# Side-chain swaps in a nanobody against the Obg OCT domain

The target is the OCT domain of the GTPase Obg from Dehalococcoides mccartyi.

Target sequence: PAPKGKMGFRITRLEDGWQVEAPEIERIIEHSDIEDPEVRRQVMVLLKHRSVQQSLIKSGAVIGQKIITGRMEWYL

Starting nanobody, numbered sequentially along the chain: EVQLVESGGGLVQPGGSLTLSCAASGFTFSDRATAWYRQAPGKKRELVAGIFLEGALFYADSVKGRFTISRDNAKNSVYLQMNSLRAEDTAVYYCAANLEGNYLLINMKYWGQGTLVTVSS

The predicted pose of the binder on its target:
Amino acid sequence: PAPKGKMGFRITRLEDGWQVEAPEIERIIEHSDIEDPEVRRQVMVLLKHRSVQQSLIKSGAVIGQKIITGRMEWYL
Amino acid sequence: EVQLVESGGGLVQPGGSLTLSCAASGFTFSDRATAWYRQAPGKKRELVAGIFLEGALFYADSVKGRFTISRDNAKNSVYLQMNSLRAEDTAVYYCAANLEGNYLLINMKYWGQGTLVTVSS
């Protein structure tokens, strides 16, 4: 059966990076201590699992560009 | 009543292997974020491996490539295959599960009693 809590995302090009909108992950970020390295590590695993990285690369993102999801900044 | 029962711990030589099992009653693993934690003497309990609510897998850097977590829904059990064991893997290993709907492997709500793994020559 399909996993529970399926999540979608949307990618928007910014002037100097990218924005990834992922409502369920953004809710997690909003209610978590994103300065906690373990929280950040786990959020990154969730983003990678959703193939967000593949979609960014397909859209023209390159390694090293800044990506914003909610209030969290991260990189490819 | 929710219960998590670990088994499979023991004494093993460096380079050896062990498989830990965790059987659940009172809830179903397939609906929960699930993890193995460990605690060595004098250290904080640490996350070792886990299965997020949506099925993605997590491994701590110290065990990546050596440990494999898996779930058997028919047996309502979670396993940790530990290969290439090292002395620093010596710890009490705990099975943990989170509340329904919680995505992360943090602030786990249900805990087993632990199983001791000793890696020594």
């Amino acid at each position: 059966p399909a996993p529970k809590g399926k999540m979608g995302f949307r990618i928007t090009r910014l002037e100097d990076g990218w924005q990834v909108e992922a409502p369920e992950i953004e809710r997690i970020i909003e209610h978590s201590d994103i300065e906690d390295p373990e929280v950040r590590r786990q959020v990154m695993v969730l983003l990678k699992h959703r193939s967000v990285q593949q979609s960014l690369i397909k859209s023209g993102a390159v390694i090293g560009q800044k990506i914003i999801t909610g209030r969290m900044e991260w990189y490819l | 009543e929710v219960q998590l029962v670990e088994s499979g711990g023991g004494l093993v030589q460096p380079g050896g292997s062990l498989t830990l099992s965790c059987a659940a009653s009172g809830f179903t693993f397939s609906d929960r974020a699930t993890a193995w934690y460990r605690q060595a003497p004098g250290k904080k309990r640490e996350l070792v491996a886990g299965i997020f609510l949506e099925g993605a897998l997590f491994y701590a850097d110290s065990v990546k490539g050596r440990f494999t977590i898996s779930r058997d829904n028919a047996k309502n059990s979670v396993y940790l295959q530990m290969n290439s064991l090292r002395a620093e893997d010596t710890a009490v290993y705990y099975c943990a599960a989170n509340l329904e709907g919680n995505y992360l492997l943090i602030n786990m709500k249900y805990w087993g009693q632990g199983t001791l793994v000793t890696v020594s020559s």

All structures and changes in binding described here come from computation, not from measurement.

## The contacts around target Gln42

Binder Leu105, in CDR3, rests against target Gln42 and forms a backbone hydrogen bond with it. How does Leu105 to Glu look for binding?

Result: Poor; predicted binding deteriorates sharply, and the starting design remains the incumbent. The variant has no reliable bound position, perhaps because a charge is costly to bury where leucine sat.

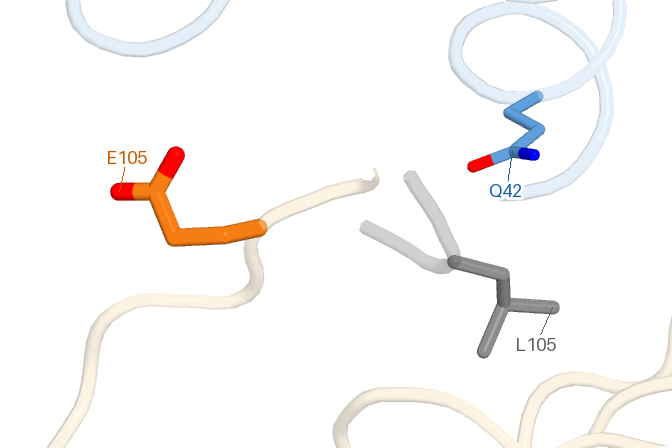
Leu105 to Glu, overlaid on the incumbent's pose, with the old side chain in gray, the new one in orange and target Gln42 in blue. In every panel, a dashed line is a polar contact in that particular model; a bond that most other predictions lack is treated as absent in the text.

Binder Phe52, in CDR2, lies against target Gln42, Val45 and Leu46. Is Phe52 to Asn enhancing, neutral or detrimental for affinity?

Result: Strongly detrimental in the prediction, so Phe52 stays. The complex can no longer be modelled with confidence. A small polar amide probably cannot replace a broad ring on this largely nonpolar patch.

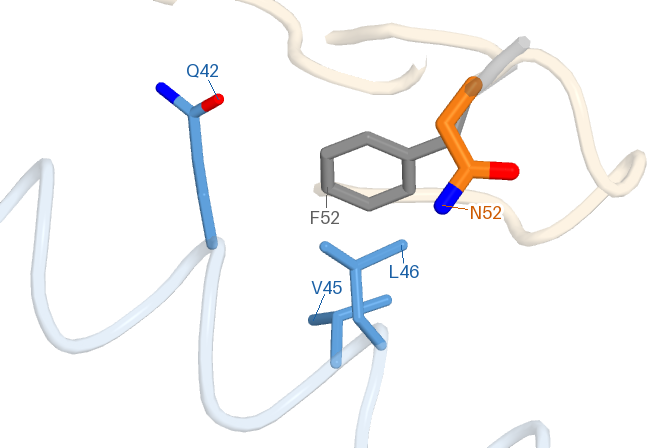
Phe52 to Asn, with target Gln42, Val45 and Leu46.

## CDR2 near target Arg50, and the CDR3 loop

Binder Glu54 forms a salt bridge with target Arg50 but also sits near the like charge of target Glu24. What verdict describes the binding consequence of Glu54 to Asp?

Result: Improvement, as predicted binding rises, and this variant becomes the incumbent. Asp54 keeps the salt bridge without the close approach to Glu24, and binder Tyr103 gains contact with target Leu46. The shorter side chain seems to preserve the attraction while easing the repulsion.

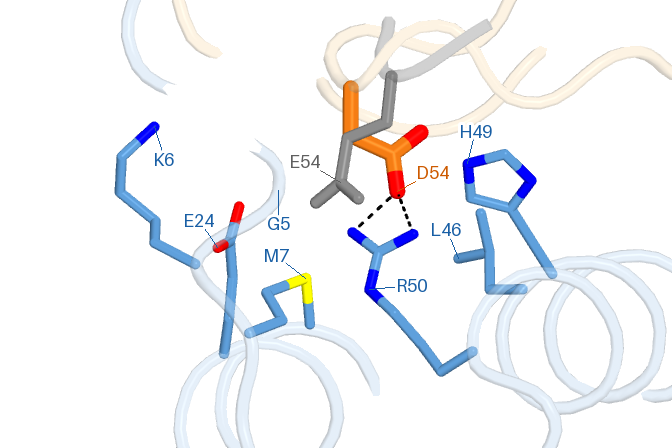
Glu54 to Asp, with target residues including Met7, Glu24, His49 and Arg50.

Binder Asp54 now supplies the salt bridge to target Arg50. If the budget covers only variants that improve binding, does Asp54 to Pro qualify?

Result: It doesn't; predicted binding falls steeply, and Asp54 is kept. No dependable arrangement of the two proteins emerges. Proline removes the charge and restricts the backbone, and either change could be responsible.

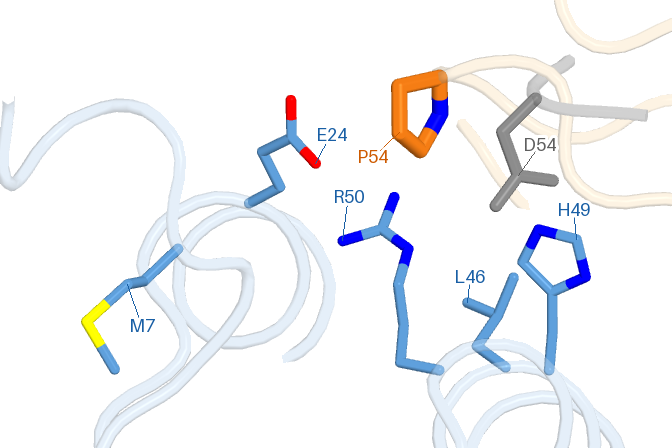
Asp54 to Pro, with target Met7, Glu24, Leu46, His49 and Arg50.

In CDR3, binder Leu105 still lies against target Gln42 and holds its backbone hydrogen bond there. In which direction does Leu105 to Arg shift affinity?

Result: Downward; affinity likely drops a long way, and the incumbent stands. The variant's placement on the target is uncertain. Although target Glu38 is nearby, a long, positively charged side chain appears to be a poor substitute for leucine.

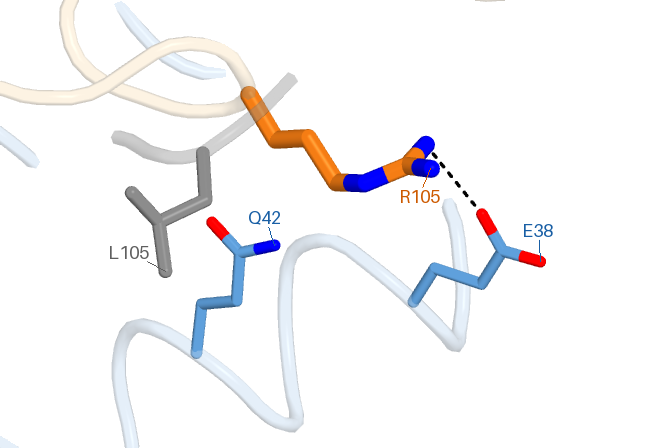
Leu105 to Arg, with target Glu38 and Gln42.

Binder Asp54 pairs its negative charge with target Arg50. How does Asp54 to Gln look for binding?

Result: Poor; computed binding weakens, so Asp54 remains. Gln54 touches target Met7 and hydrogen-bonds to target Glu24, but the salt bridge is gone, as is the contact between binder Tyr103 and target Leu46. The neutral amide's new contacts apparently do not repay those losses.

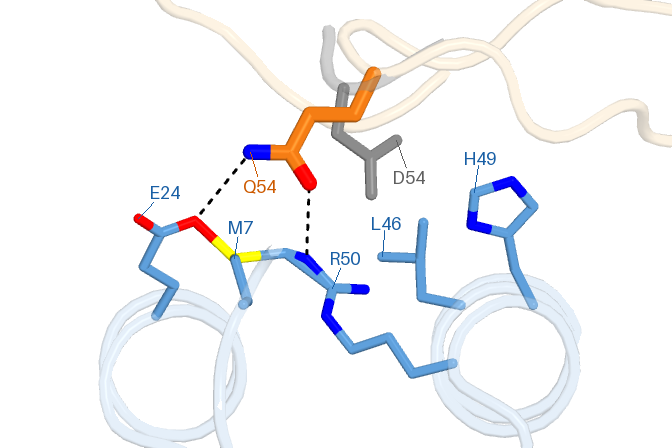
Asp54 to Gln, with target Met7, Glu24, Leu46, His49 and Arg50.

Binder Glu100, in CDR3, makes no persistent contact with the target. Is the charge reversal Glu100 to Arg enhancing, neutral or detrimental?

Result: Enhancing for predicted affinity, and Arg100 joins Asp54 in the incumbent. Arg100 has no lasting target contact either, though binder Asp54 gains a backbone hydrogen bond to target His49. Direct contacts at position 100 do not explain the gain; an effect on loop shape or longer-range electrostatics is possible.

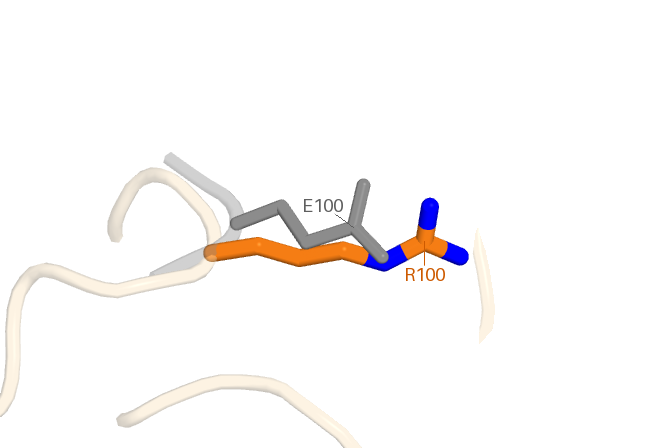
Glu100 to Arg, with no target residue near enough to be drawn.

Binder Leu105 meets target Gln42 through both packing and a backbone hydrogen bond. What does Leu105 to Ser mean for binding?

Result: Decline, predicted to be large, and Leu105 is retained. Again no trustworthy bound structure is found. Since small, neutral serine fails along with glutamate and arginine, the likely common cause is the loss of leucine's nonpolar bulk.

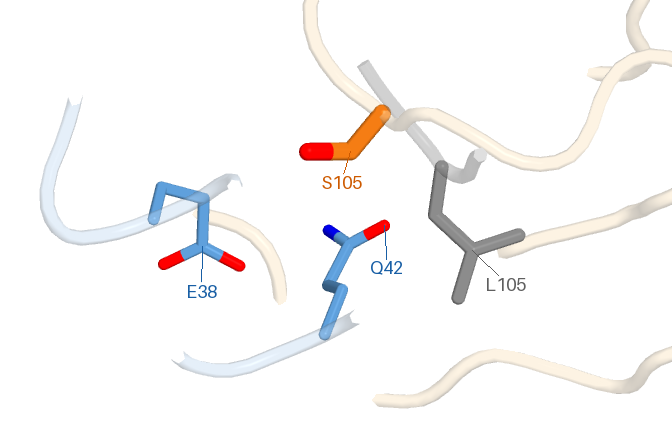
Leu105 to Ser, overlaid on the incumbent's pose, with target Glu38 and Gln42.

## CDR2 along the helical surface from target Glu38 to His49

Binder Phe58 leans on target Arg41 and Gln42. With room only for variants that improve binding, does Phe58 to Asp qualify?

Result: It qualifies; predicted binding goes up, and the incumbent now carries Asp54, Asp58 and Arg100. Asp58 forms a salt bridge with Arg41 and touches target Val45. These gains seem to outweigh both the nearby negative charge of target Glu38 and the loss of packing between binder Leu105 and Gln42.

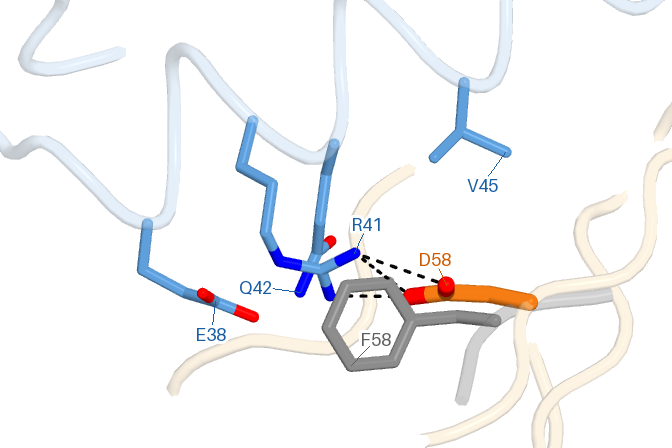
Phe58 to Asp, with target Glu38, Arg41, Gln42 and Val45.

Binder Ala56 sits against target His49. Which way does Ala56 to Tyr move affinity?

Result: Downward; affinity is expected to drop sharply, so Ala56 stays. Tyr56 contacts target Val45 as well as His49. However, binder Asp54 loses its backbone hydrogen bond to His49, and binder Leu104 loses contact with target Val39. The large ring may shift how the whole nanobody sits.

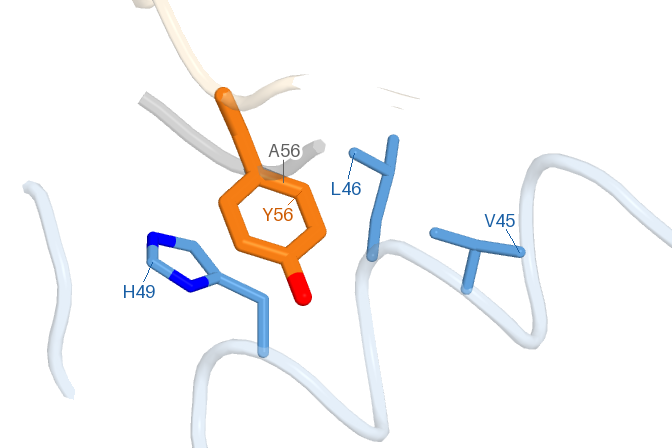
Ala56 to Tyr, with target Val45, Leu46 and His49.

Binder Leu57 only grazes target Val45. How does Leu57 to Val look for binding?

Result: Unremarkable, with predicted binding about the same, and the swap is not carried forward. Val57 is just as marginal a contact. Binder Tyr103 gains a hydrogen bond to target Arg27 and binder Leu105 regains its packing with target Gln42, without evident benefit. The side chain at position 57 probably contributes little to the interface.

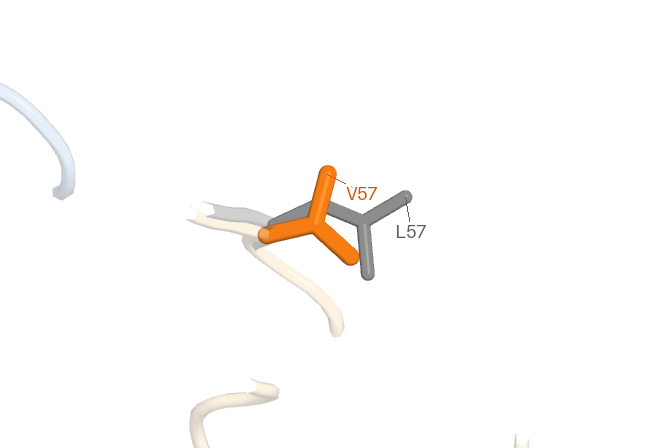
Leu57 to Val, with no target residue close enough to appear.

In the incumbent, binder Phe52 covers target Gln42 and Leu46. Should Phe52 to Ser be classed as enhancing, neutral or detrimental?

Result: Detrimental, with a large computed loss of affinity, and the incumbent is unchanged. Ser52 makes only a glancing contact with Leu46. Serine is likely too small to fill the space left by the ring.

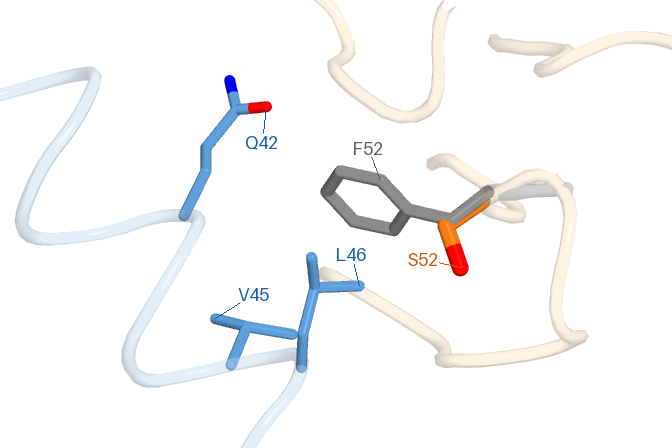
Phe52 to Ser, with target Gln42, Val45 and Leu46.

Binder Ala56, whose side chain is a single methyl group, touches target His49. What verdict sums up the effect of Ala56 to Asp on binding?

Result: None, or nearly none, in the prediction, so Ala56 is kept. Asp56 still touches His49 and adds a salt bridge to target Lys6. Binder Leu57 gains a backbone hydrogen bond to His49, and binder Tyr103 reaches target Leu46. Meanwhile, binder Asp54 loses its backbone bond to His49 and binder Leu104 parts from target Val39. The gains and losses plausibly cancel.

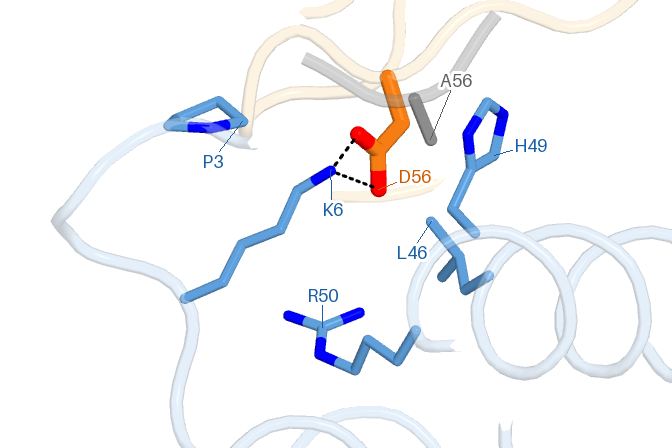
Ala56 to Asp, with target Pro3, Lys6, Leu46, His49 and Arg50.

## The nonpolar patch under CDR3, and the neighbouring CDR2 face

Binder Leu104 nestles against target Ile28, Val39 and Gln42. Does Leu104 to Val earn a place in a budget reserved for improved binding?

Result: It doesn't; modelled binding goes down steeply, and Leu104 stays. Val104 only brushes Ile28 and Gln42 and no longer reaches Val39. Valine is nonpolar too, but shorter and branched nearer the backbone, which suggests that reach and shape matter here.

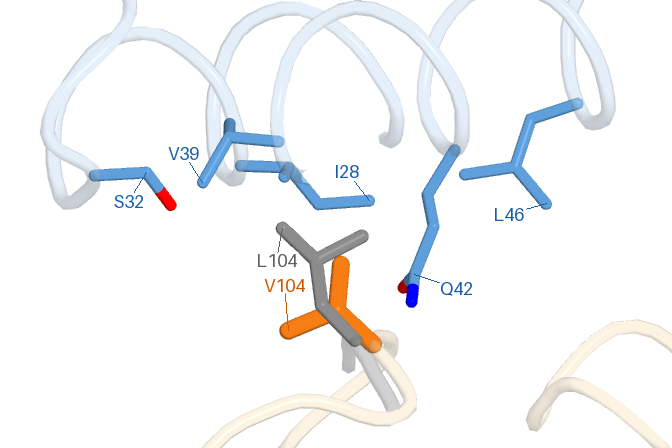
Leu104 to Val, with target Ile28, Ser32, Val39, Gln42 and Leu46.

Binder Asp58 pairs with target Arg41, touches target Val45 and lies near the like charge of target Glu38. In which direction does Asp58 to Tyr shift affinity?

Result: Downward; affinity likely drops, and Asp58 is retained. Tyr58 hydrogen-bonds to Glu38 and lies against target Arg41 and Gln42, while binder Leu105 recovers its packing with Gln42. Both aromatic residues rank below aspartate at this position, suggesting that Arg41 is better met by an opposite charge than by a ring.

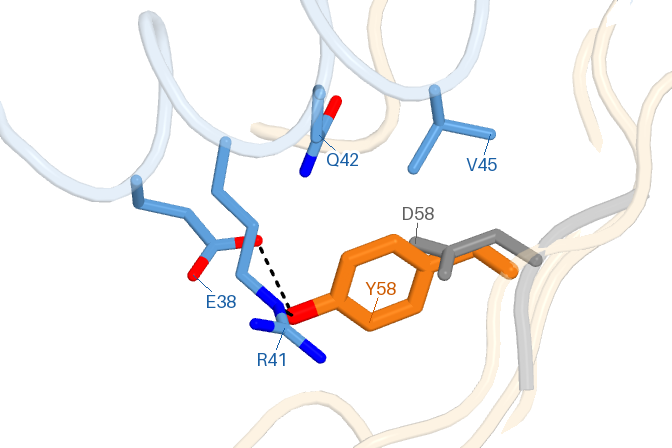
Asp58 to Tyr, with target Glu38, Arg41, Gln42 and Val45.

Binder Ala56 remains in contact with target His49. How does Ala56 to Gln look for binding?

Result: Poor; predicted binding deteriorates greatly, and the incumbent holds. Gln56 touches His49 and hydrogen-bonds to it. Yet binder Asp54 loses its backbone bond to His49, and binder Asp58 and Leu104 lose contact with target Val45 and Val39, respectively. Extra bulk here seems to disturb the fit, and only aspartate appears to compensate, perhaps through its salt bridge.

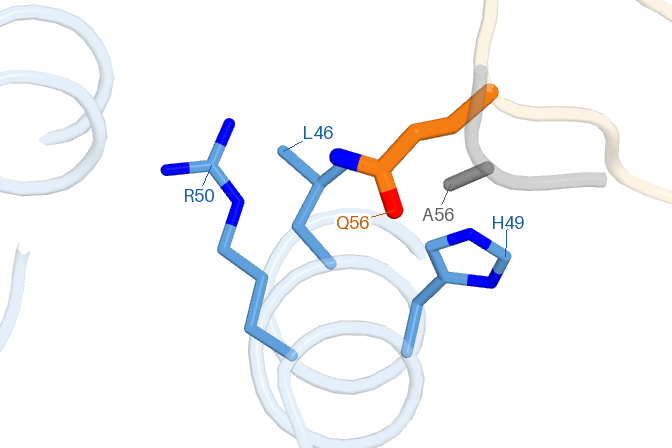
Ala56 to Gln, with target Leu46, His49 and Arg50.

The ring of binder Phe52 rests on target Gln42 and Leu46. Is Phe52 to Lys enhancing, neutral or detrimental?

Result: Detrimental to predicted affinity by a wide margin, so Phe52 stays. The variant cannot be placed on the target with any certainty. Like asparagine and serine, lysine lacks the broad nonpolar face that this site seems to need.

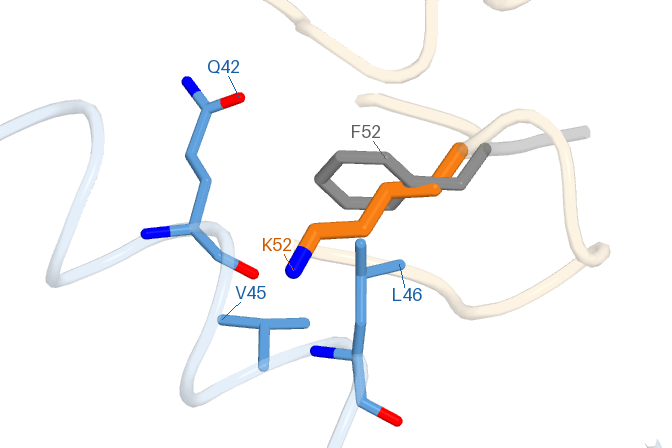
Phe52 to Lys, overlaid on the incumbent's pose, with target Gln42, Val45 and Leu46.

## The whole interface

The best design overall combines Glu54 to Asp, Phe58 to Asp and Glu100 to Arg. It ranks far above the starting design in predicted binding, and its interface is modelled with confidence.

Final sequence: EVQLVESGGGLVQPGGSLTLSCAASGFTFSDRATAWYRQAPGKKRELVAGIFLDGALDYADSVKGRFTISRDNAKNSVYLQMNSLRAEDTAVYYCAANLRGNYLLINMKYWGQGTLVTVSS

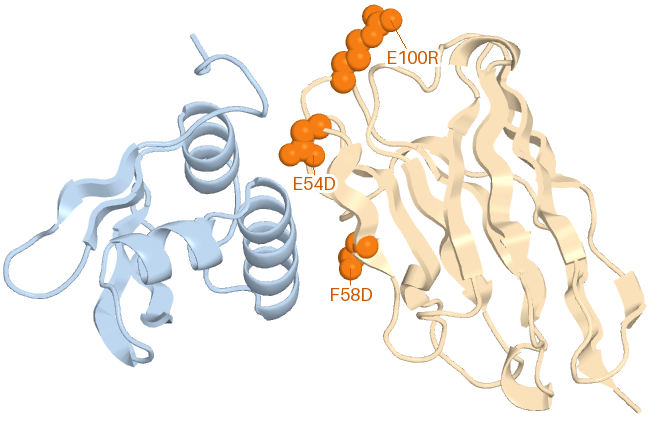
The final complex, with the target in pale blue, the binder in pale orange and the side chains that differ from the start as orange spheres.

The predictions favor a nonpolar core around target Gln42. Binder Phe52 covers Gln42 and target Leu46, while binder Leu104 reaches target Ile28, Val39 and Gln42. Leucine is also preferred at binder position 105, although its only final contact, a backbone hydrogen bond to Gln42, does not explain that preference. Binder Tyr103 rests on target Ile28, and binder Ile106 on target Glu38, Val39 and Gln42, but neither is varied here.

Beside this core, the predictions favor short acidic side chains facing the target's arginines: binder Asp54 for Arg50 and binder Asp58 for Arg41. Binder position 56, against target His49, suits alanine and tolerates aspartate. Leucine and valine serve about equally at position 57, and arginine is preferred to glutamate at position 100 despite having no steady partner.

The binder swaps to avoid, according to the predictions, are polar or charged replacements at 52 and 105, shortening Leu104 to valine, tyrosine or glutamine at 56, and giving up the salt bridge at either 54 or 58.